User: The target is peptidase M23 from Methylobacteriaceae, possibly a single domain of it: MESPAGSVRIARRFCAAALVLATQDAGAQAAPCPRRVPVEAPIARPFGIGLRPLSLTPVLHAGVVYVTRPGLTVRALGDGLVASCKAAGRRGSHLWITQRGGLRLRYGPLSTRLRPHAVVQAGAVLGTTLRTPLTLRGLRHGRWVDPLRAACGPVG

The starting design is a 91-residue minibinder: MEEKVLEKLYELVEDNEDELGKEAEYIESFLAQMVIAAVAQYEEDRKKGISKEEALERVRKEYFDSEELKGIIKKIADELLEFMKEEAKKE

Co-folded model of the target and the binder:
């Protein structure tokens, strides 16, 4: 774990993901995400590879962080099923929503009344923001992916 | 195996967010890199005919027996290793 080889393998995986395909599928046309904004707030930090402060080593910023204050309404990006609502200690809850295509979105921390197995439609109220800024994450096949691209397709 | 162990990592980080605090995302990223390397080594050793037990012991020594793994990070890493052992039994 002190080995730089771990960082090289992560870089190789991103290169492989970039090479996954020349074949453009029609997923963007059929994208299930009529709503591209989960909260009326600007993005504080986008998803992607960044550098740790001071050490300058690569890190994956696994989600989109928004500039939120407490009490803002959080809405679903697309149709889905609530898979779980897990406590995040004193910081509220993380709400996991399963969407089509093997995508799982995590919204949180937030205050929510939703329970597992609830069905939500795009735009549905999921809850409200808390003191800790809202983060949106997307998980597909064991990897964090850009949740906005995955849920909503490429932004042309 | 990789996908399942990574998802176990994300679960463990989520369950321990209060104790991990501001460093949770960095620790998750670090441990994800370790899991990817460890599983890759395990799978390569298995393809070479090394037994499950020996392949797991090599992974433990190379990745999980490090002075850099302390406190809550070591606790999460130990749980990940145990989960890897459980997944290996399913092969």
């Amino acid at each position: 774990m002190e080995s730089p080889a771990g960082s090289v393998r992560i870089a190789r995986r991103f290169c492989a993901a970039a090479l996954v395909l020349a074949t453009q599928d029609a997923g963007a046309q059929a994208a299930p995400c009529p709503r591209r904004v989960p909260v009326e707030a600007p993005i504080a930090r986008p998803f992607g590879i960044g550098l740790r402060p001071l050490s300058l080593t690569p890190v994956l910023h696994a989600g989109v962080v928004y500039v939120t204050r407490p009490g803002l309404t959080v809405r679903a990006l697309g149709d889905g099923l609530v898979a779980s609502c897990k406590a995040a200690g004193r910081r509220g809850s993380h709400l996991w929503i399963t969407q089509r295509g093997g995508l799982r979105l995590r919204y949180g921390p937030l205050s929510t009344r939703l329970r597992p197995h609830a069905v939500v439609q795009a735009g549905a109220v999921l809850g409200t923001t808390l003191r800790t800024p809202l983060t949106l994450r997307g998980l597909r096949h064991g990897r964090w992916v850009d949740p906005l691209r995955a849920a909503c397709g490429p932004v042309g | 195996m990789e996908e399942k162990v990574l998802e176990k990592l994300y679960e463990l980080v989520e369950d321990n967010e209060d104790e991990l605090g501001k460093e949770a995302e960095y620790i998750e990223s670090f441990l994800a890199q370790m899991v990817i390397a460890a599983v890759a080594q395990y799978e390569e050793d298995r393809k070479k005919g090394i037994s499950k037990e020996e392949a797991l012991e090599r992974v433990r020594k190379e990745y999980f027996d490090s002075e850099e793994l302390k406190g809550i990070i070591k606790k999460i890493a130990d749980e990940l290793l145990e989960f890897m052992k459980e997944e290996a039994k399913k092969e």

How does it sit?

Model: All structures and outcomes here are computed predictions, judged at the interface, with nothing measured. The binder mainly uses two helices. On helix 1, E2 pairs with target R143, E7 with R104, and E14 with K86 and R106, while Y10 rests on L139 and W144. On helix 2, E25 pairs with target R45, and E28 with R137. This design is our first reference.

User: What does the step E11->W/Q33->E do?

Model: Binder E11 only grazes target K86, and Q33 grazes P58. The variant is inferior by the score, so the reference stays. W11 packs against target K86, and E33 against target F14, A17 and A18, but binder E14 loses its salt bridge to K86 and E7 its packing on G142. The new packing may not repay those losses.

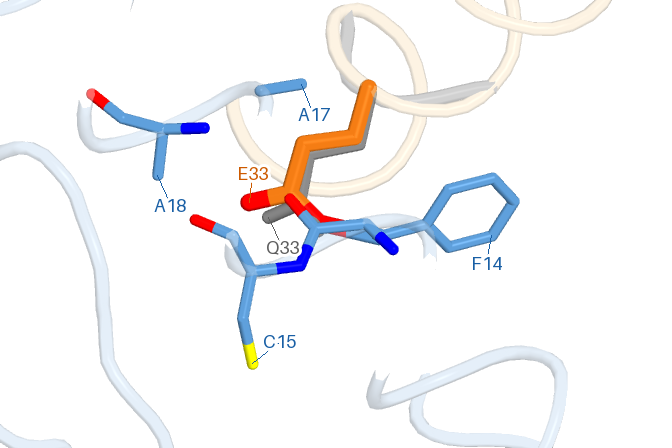
Q33->E near target F14, A17 and A18, with the old side chain gray, the new one orange and target residues blue. These views use one predicted model apiece and draw its polar contacts as dashes; the text goes by what most predictions agree on, which may be fewer bonds.

User: And E14->W/I36->R?

Model: Binder E14 bridges target K86 and R106, lies against H94 and hydrogen-bonds to W96, while I36 brushes R143. The result is a far poorer predicted binder, with no reliable placement. Tryptophan is bulky and uncharged, so it probably cannot replace an acid between two positive side chains, though R36 may contribute.

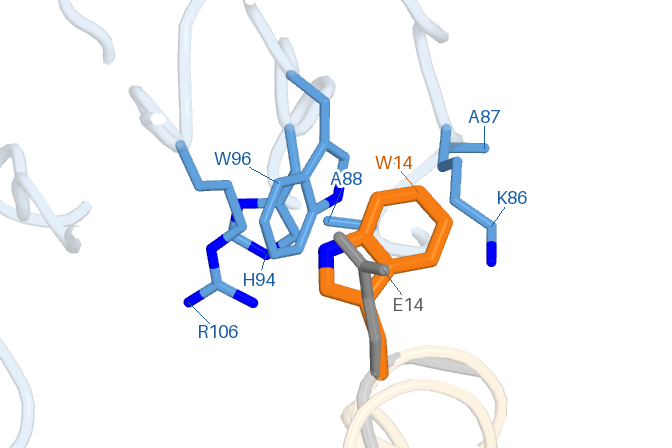
E14->W amid target K86, H94, W96 and R106.

User: How about D18->Y/I36->M?

Model: Binder D18, on helix 1, touches target G89 and hydrogen-bonds to the R90 backbone; I36 has only its faint contact. This pair is superior by the score and becomes the reference. Y18 packs on target G89 and R90, hydrogen-bonding to the latter, and M36 meets V20 and L21. Binder E7 also gains a hydrogen bond to the G142 backbone. Either substitution could help by covering more surface.

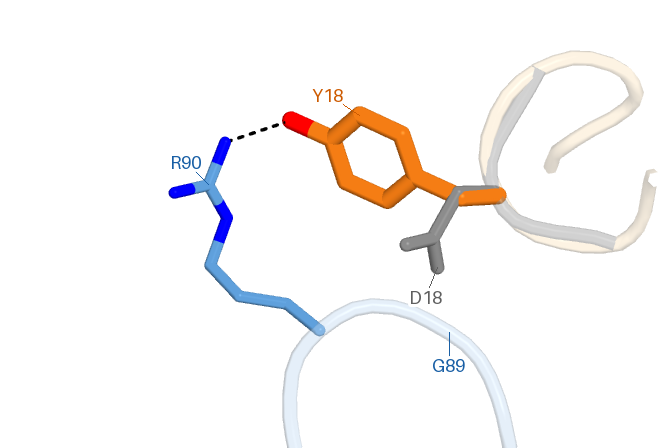
D18->Y beside target G89 and R90.

User: What happens with E11->D/E14->I?

Model: Binder E11 skims target K86, and E14 holds its network around K86, W96 and R106. By the score the variant is far inferior, and its position is uncertain. Isoleucine's side chain forms neither salt bridges nor hydrogen bonds, making it the likelier culprit.

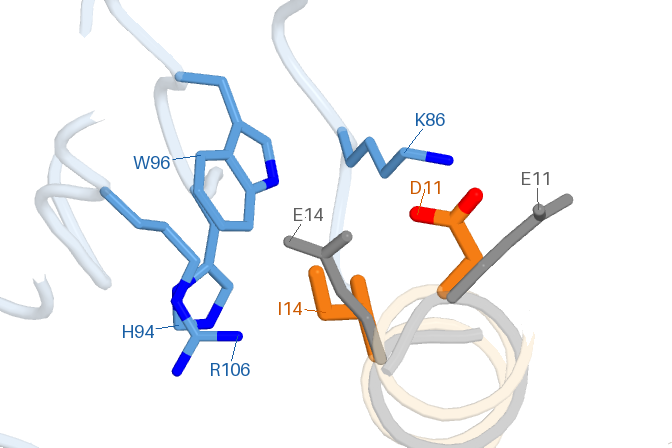
E11->D/E14->I with target K86, H94, W96 and R106.

User: What about E25->Q/Y26->F/Q33->M/A37->R, all on helix 2?

Model: Binder E25 pairs with target R45, touches H61 and hydrogen-bonds to the A62 backbone. Y26 leans on R52, Q33 on target F14 and A17, and A37 on that same F14. A much poorer predicted binder results, without a dependable pose. Neutralizing E25 is a plausible cause, but the four substitutions cannot be separated.

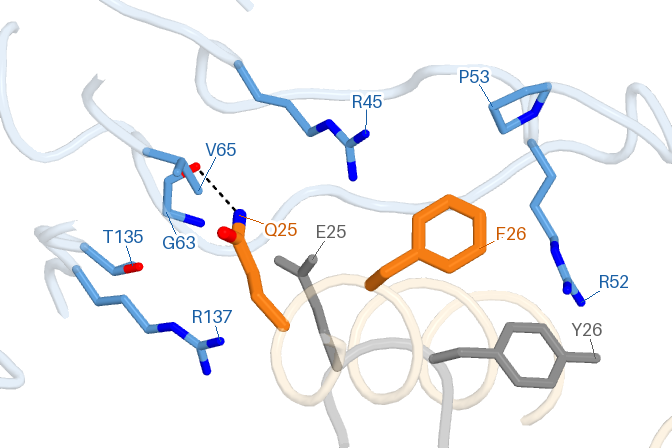
E25->Q/Y26->F near target R45, R52 and R137.

User: And Y18->E/E25->N/F30->W/Y63->W?

Model: Binder Y18 covers target G89 and R90, E25 pairs with R45, F30 touches target I10 and F14, and Y63 also meets that F14. The variant is greatly inferior by the score. The binder shifts: E18 hardly reaches G89, N25 hydrogen-bonds to R137 instead, and neither tryptophan keeps a stable contact. Binder E7, A37 and E68 lose contacts too. Weakening both helices' footholds at once may explain the movement.

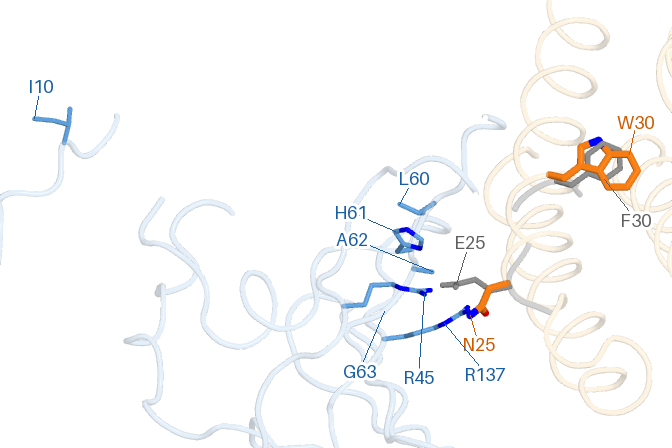
E25->N/F30->W with target I10, R45, H61, A62 and R137.

User: How does E28->Q/M34->L fare?

Model: Binder E28 forms a salt bridge with target R137 and both packs against and hydrogen-bonds to W144, while M34 touches target F14. This is a far poorer predicted binder, with no trustworthy pose. Glutamine keeps the shape but drops the charge, which suggests the salt bridge matters, although L34 could share the blame.

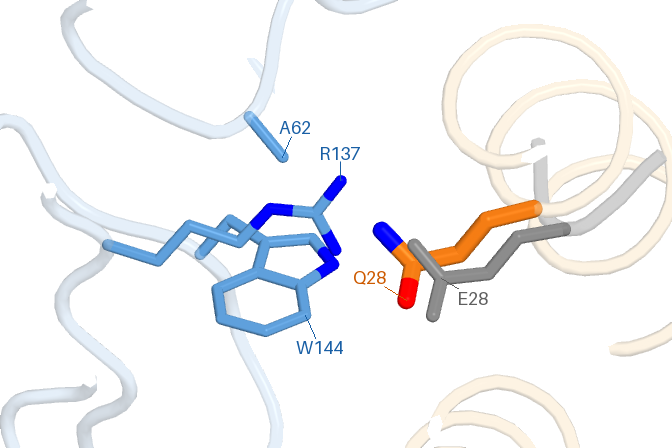
E28->Q near target A62, R137 and W144.

User: What does S29->Y/E44->T do?

Model: Both lie on helix 2, where S29 just reaches target V59 and L60, and E44 has no lasting contact. The pair gives a better predicted binder and is carried forward. Y29 packs against target P58, V59 and L60, while T44 stays clear. The ring probably covers a nonpolar patch that serine leaves open, outweighing E7's lost hydrogen bond to G142 and E68's lost contact with target I10.

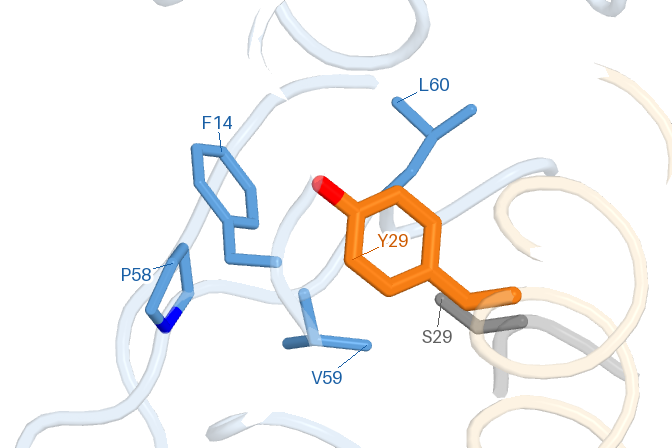
S29->Y with target P58, V59 and L60.

User: And K22->E/K70->L?

Model: Both lysines sit in binder loops, with no steady hold on the target. The variant proves far inferior by the score and cannot be placed confidently. The contacts do not explain why.

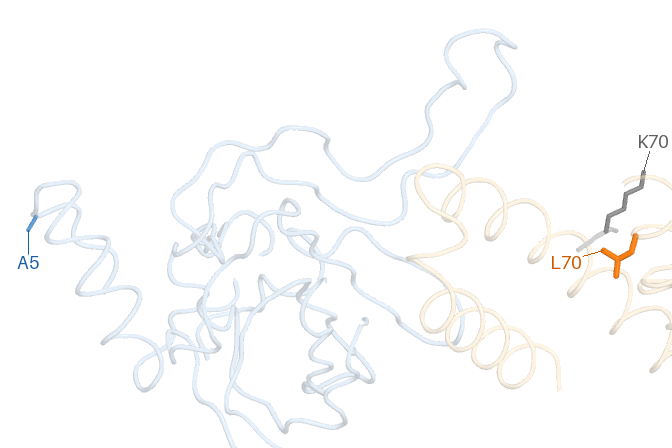
K70->L with target A5.

User: How about E23->H/E25->Y?

Model: Binder E23 pairs with target R52, and E25 with R45. Together the substitutions make a much poorer predicted binder, lacking a credible pose. Two acids facing arginines are gone, and mostly neutral rings are unlikely to replace that attraction.

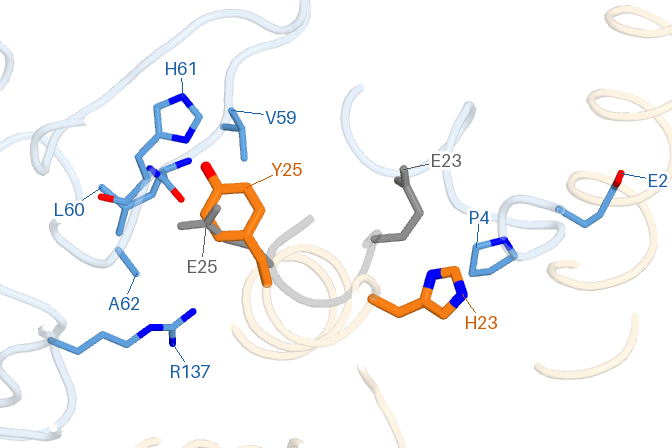
E23->H/E25->Y near target V59, L60, H61 and A62.

User: What happens with E3->N/L6->I/E28->R/Y29->D?

Model: Binder E3 rests on target H141, L6 brushes G142 and R143, E28 holds R137 and W144, and Y29 covers P58 through L60. The score marks this as far inferior, and the pose is unreliable. In the reference arrangement, R28 would face another arginine and D29 would put charge against nonpolar groups. Either could be costly.

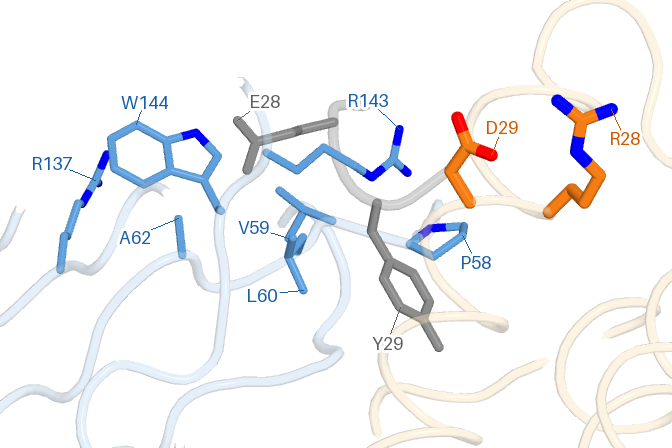
E28->R/Y29->D with target P58, V59, L60, R137 and W144.

User: And D15->N/K22->E/I73->K/E79->K?

Model: Binder D15 grazes target K86, while loop residue K22 and helix 4 residues I73 and E79 have no stable contacts. The variant is superior by the score and becomes the reference. None of the new side chains holds the target, so the effect seems indirect. Binder Y10 gains packing on G142 and Y18 on A88, and E17 trades its hydrogen bond to H94 for a salt bridge with R106. Binder E14 stops packing on K86 but still pairs with it. Since K22->E is tolerated here, suspicion for the earlier loss falls on K70->L.

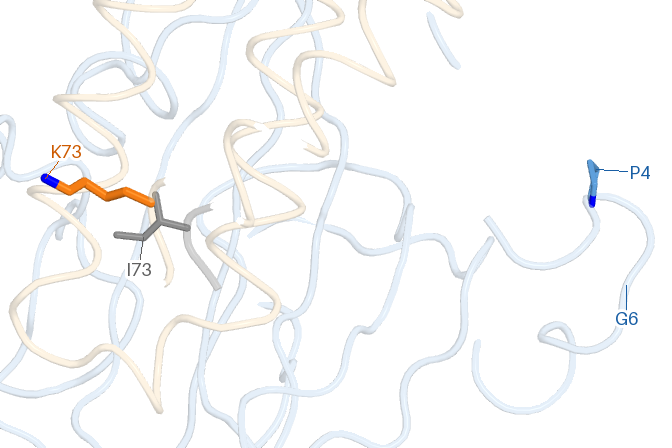
I73->K with target P4 and G6.

User: What about E3->H/Y10->I/E11->Y/E14->Y?

Model: Binder E3 touches target H141 and G142, and Y10 lies on L139, G142 and W144, hydrogen-bonding to the G142 backbone. E11 is free, and E14 links K86, H94, W96 and R106. This is a far poorer predicted binder, with no settled placement. Losing both the ring at 10 and the acid at 14 probably undoes much of helix 1's grip.

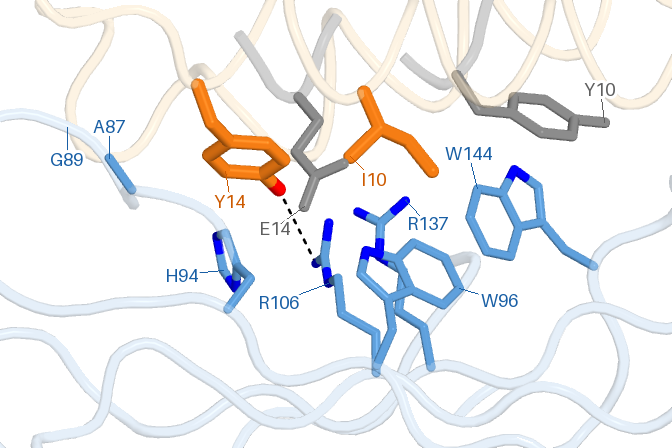
Y10->I/E14->Y with target H94, W96, R106 and W144.

User: How does L6->Y/E28->Q fare?

Model: Binder L6 lightly meets target G142 and R143, and E28 engages R137 and W144. The pair is far inferior by the score, leaving the pose in doubt. E28->Q has now accompanied a large loss with different partners, which strengthens the case for the charge without isolating it.

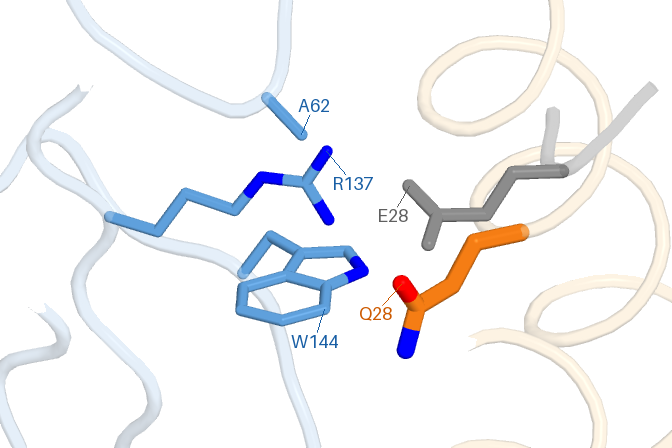
E28->Q beside target A62, R137 and W144.

User: And E17->Q/Y18->H?

Model: Binder E17 pairs with target R106, and Y18 packs on A88, G89, H94 and P109, hydrogen-bonding to H94. The outcome is a much poorer predicted binder. Q17 makes no lasting contact, and H18 instead packs against and hydrogen-bonds to R90. Binder Y10 also loses packing on G142, and Y29 on I49. The missing charge and the smaller ring may both contribute.

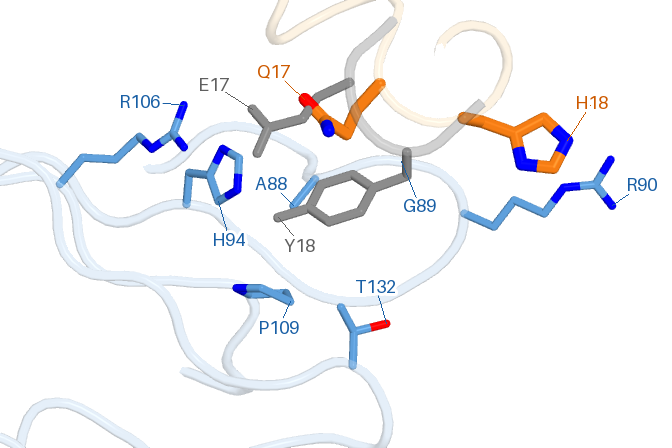
E17->Q/Y18->H with target A88, G89, R90, H94, R106 and P109.

User: Which design is best overall?

Model: The current reference, carrying D15->N/D18->Y/K22->E/S29->Y/I36->M/E44->T/I73->K/E79->K. It is a far better predicted binder than the start, with a confidently modelled interface.

Its sequence is: MEEKVLEKLYELVENNEYELGEEAEYIEYFLAQMVMAAVAQYETDRKKGISKEEALERVRKEYFDSEELKGIKKKIADKLLEFMKEEAKKE

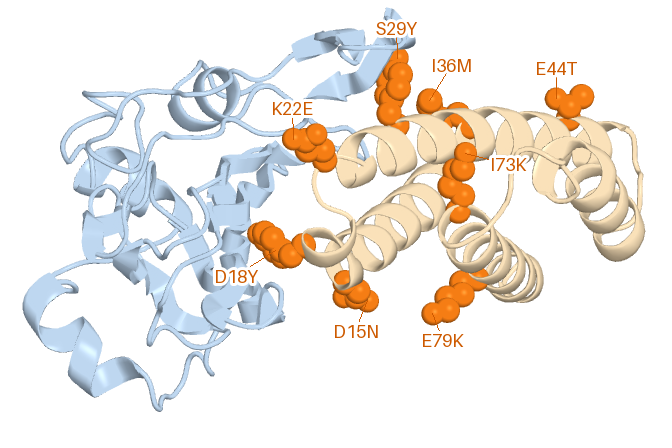
The final complex, with the target pale blue, the binder pale orange and side chains that differ from the start as orange spheres.

User: So what does this target want from a binder?

Model: The predictions favor glutamates facing its positive side chains. Binder E14 serves target K86 and R106, E25 serves R45, and E28 serves R137; every variant replacing one of these is far inferior by the score. Binder E2, E7, E17 and E23 add pairings with R143, R104, R106 and R52.

They also favor tyrosines for packing: binder Y10 on target L139 and W144, Y18 on A88, G89, H94 and P109, and Y29 on I49 and P58 through L60, with Y26 against R52.

They argue against neutralizing or reversing the central acids, or shrinking the rings at 10, 18 and 29. Even positions without contacts, such as binder K70, deserve caution. Because substitutions always come in groups here, each single-position preference remains an inference.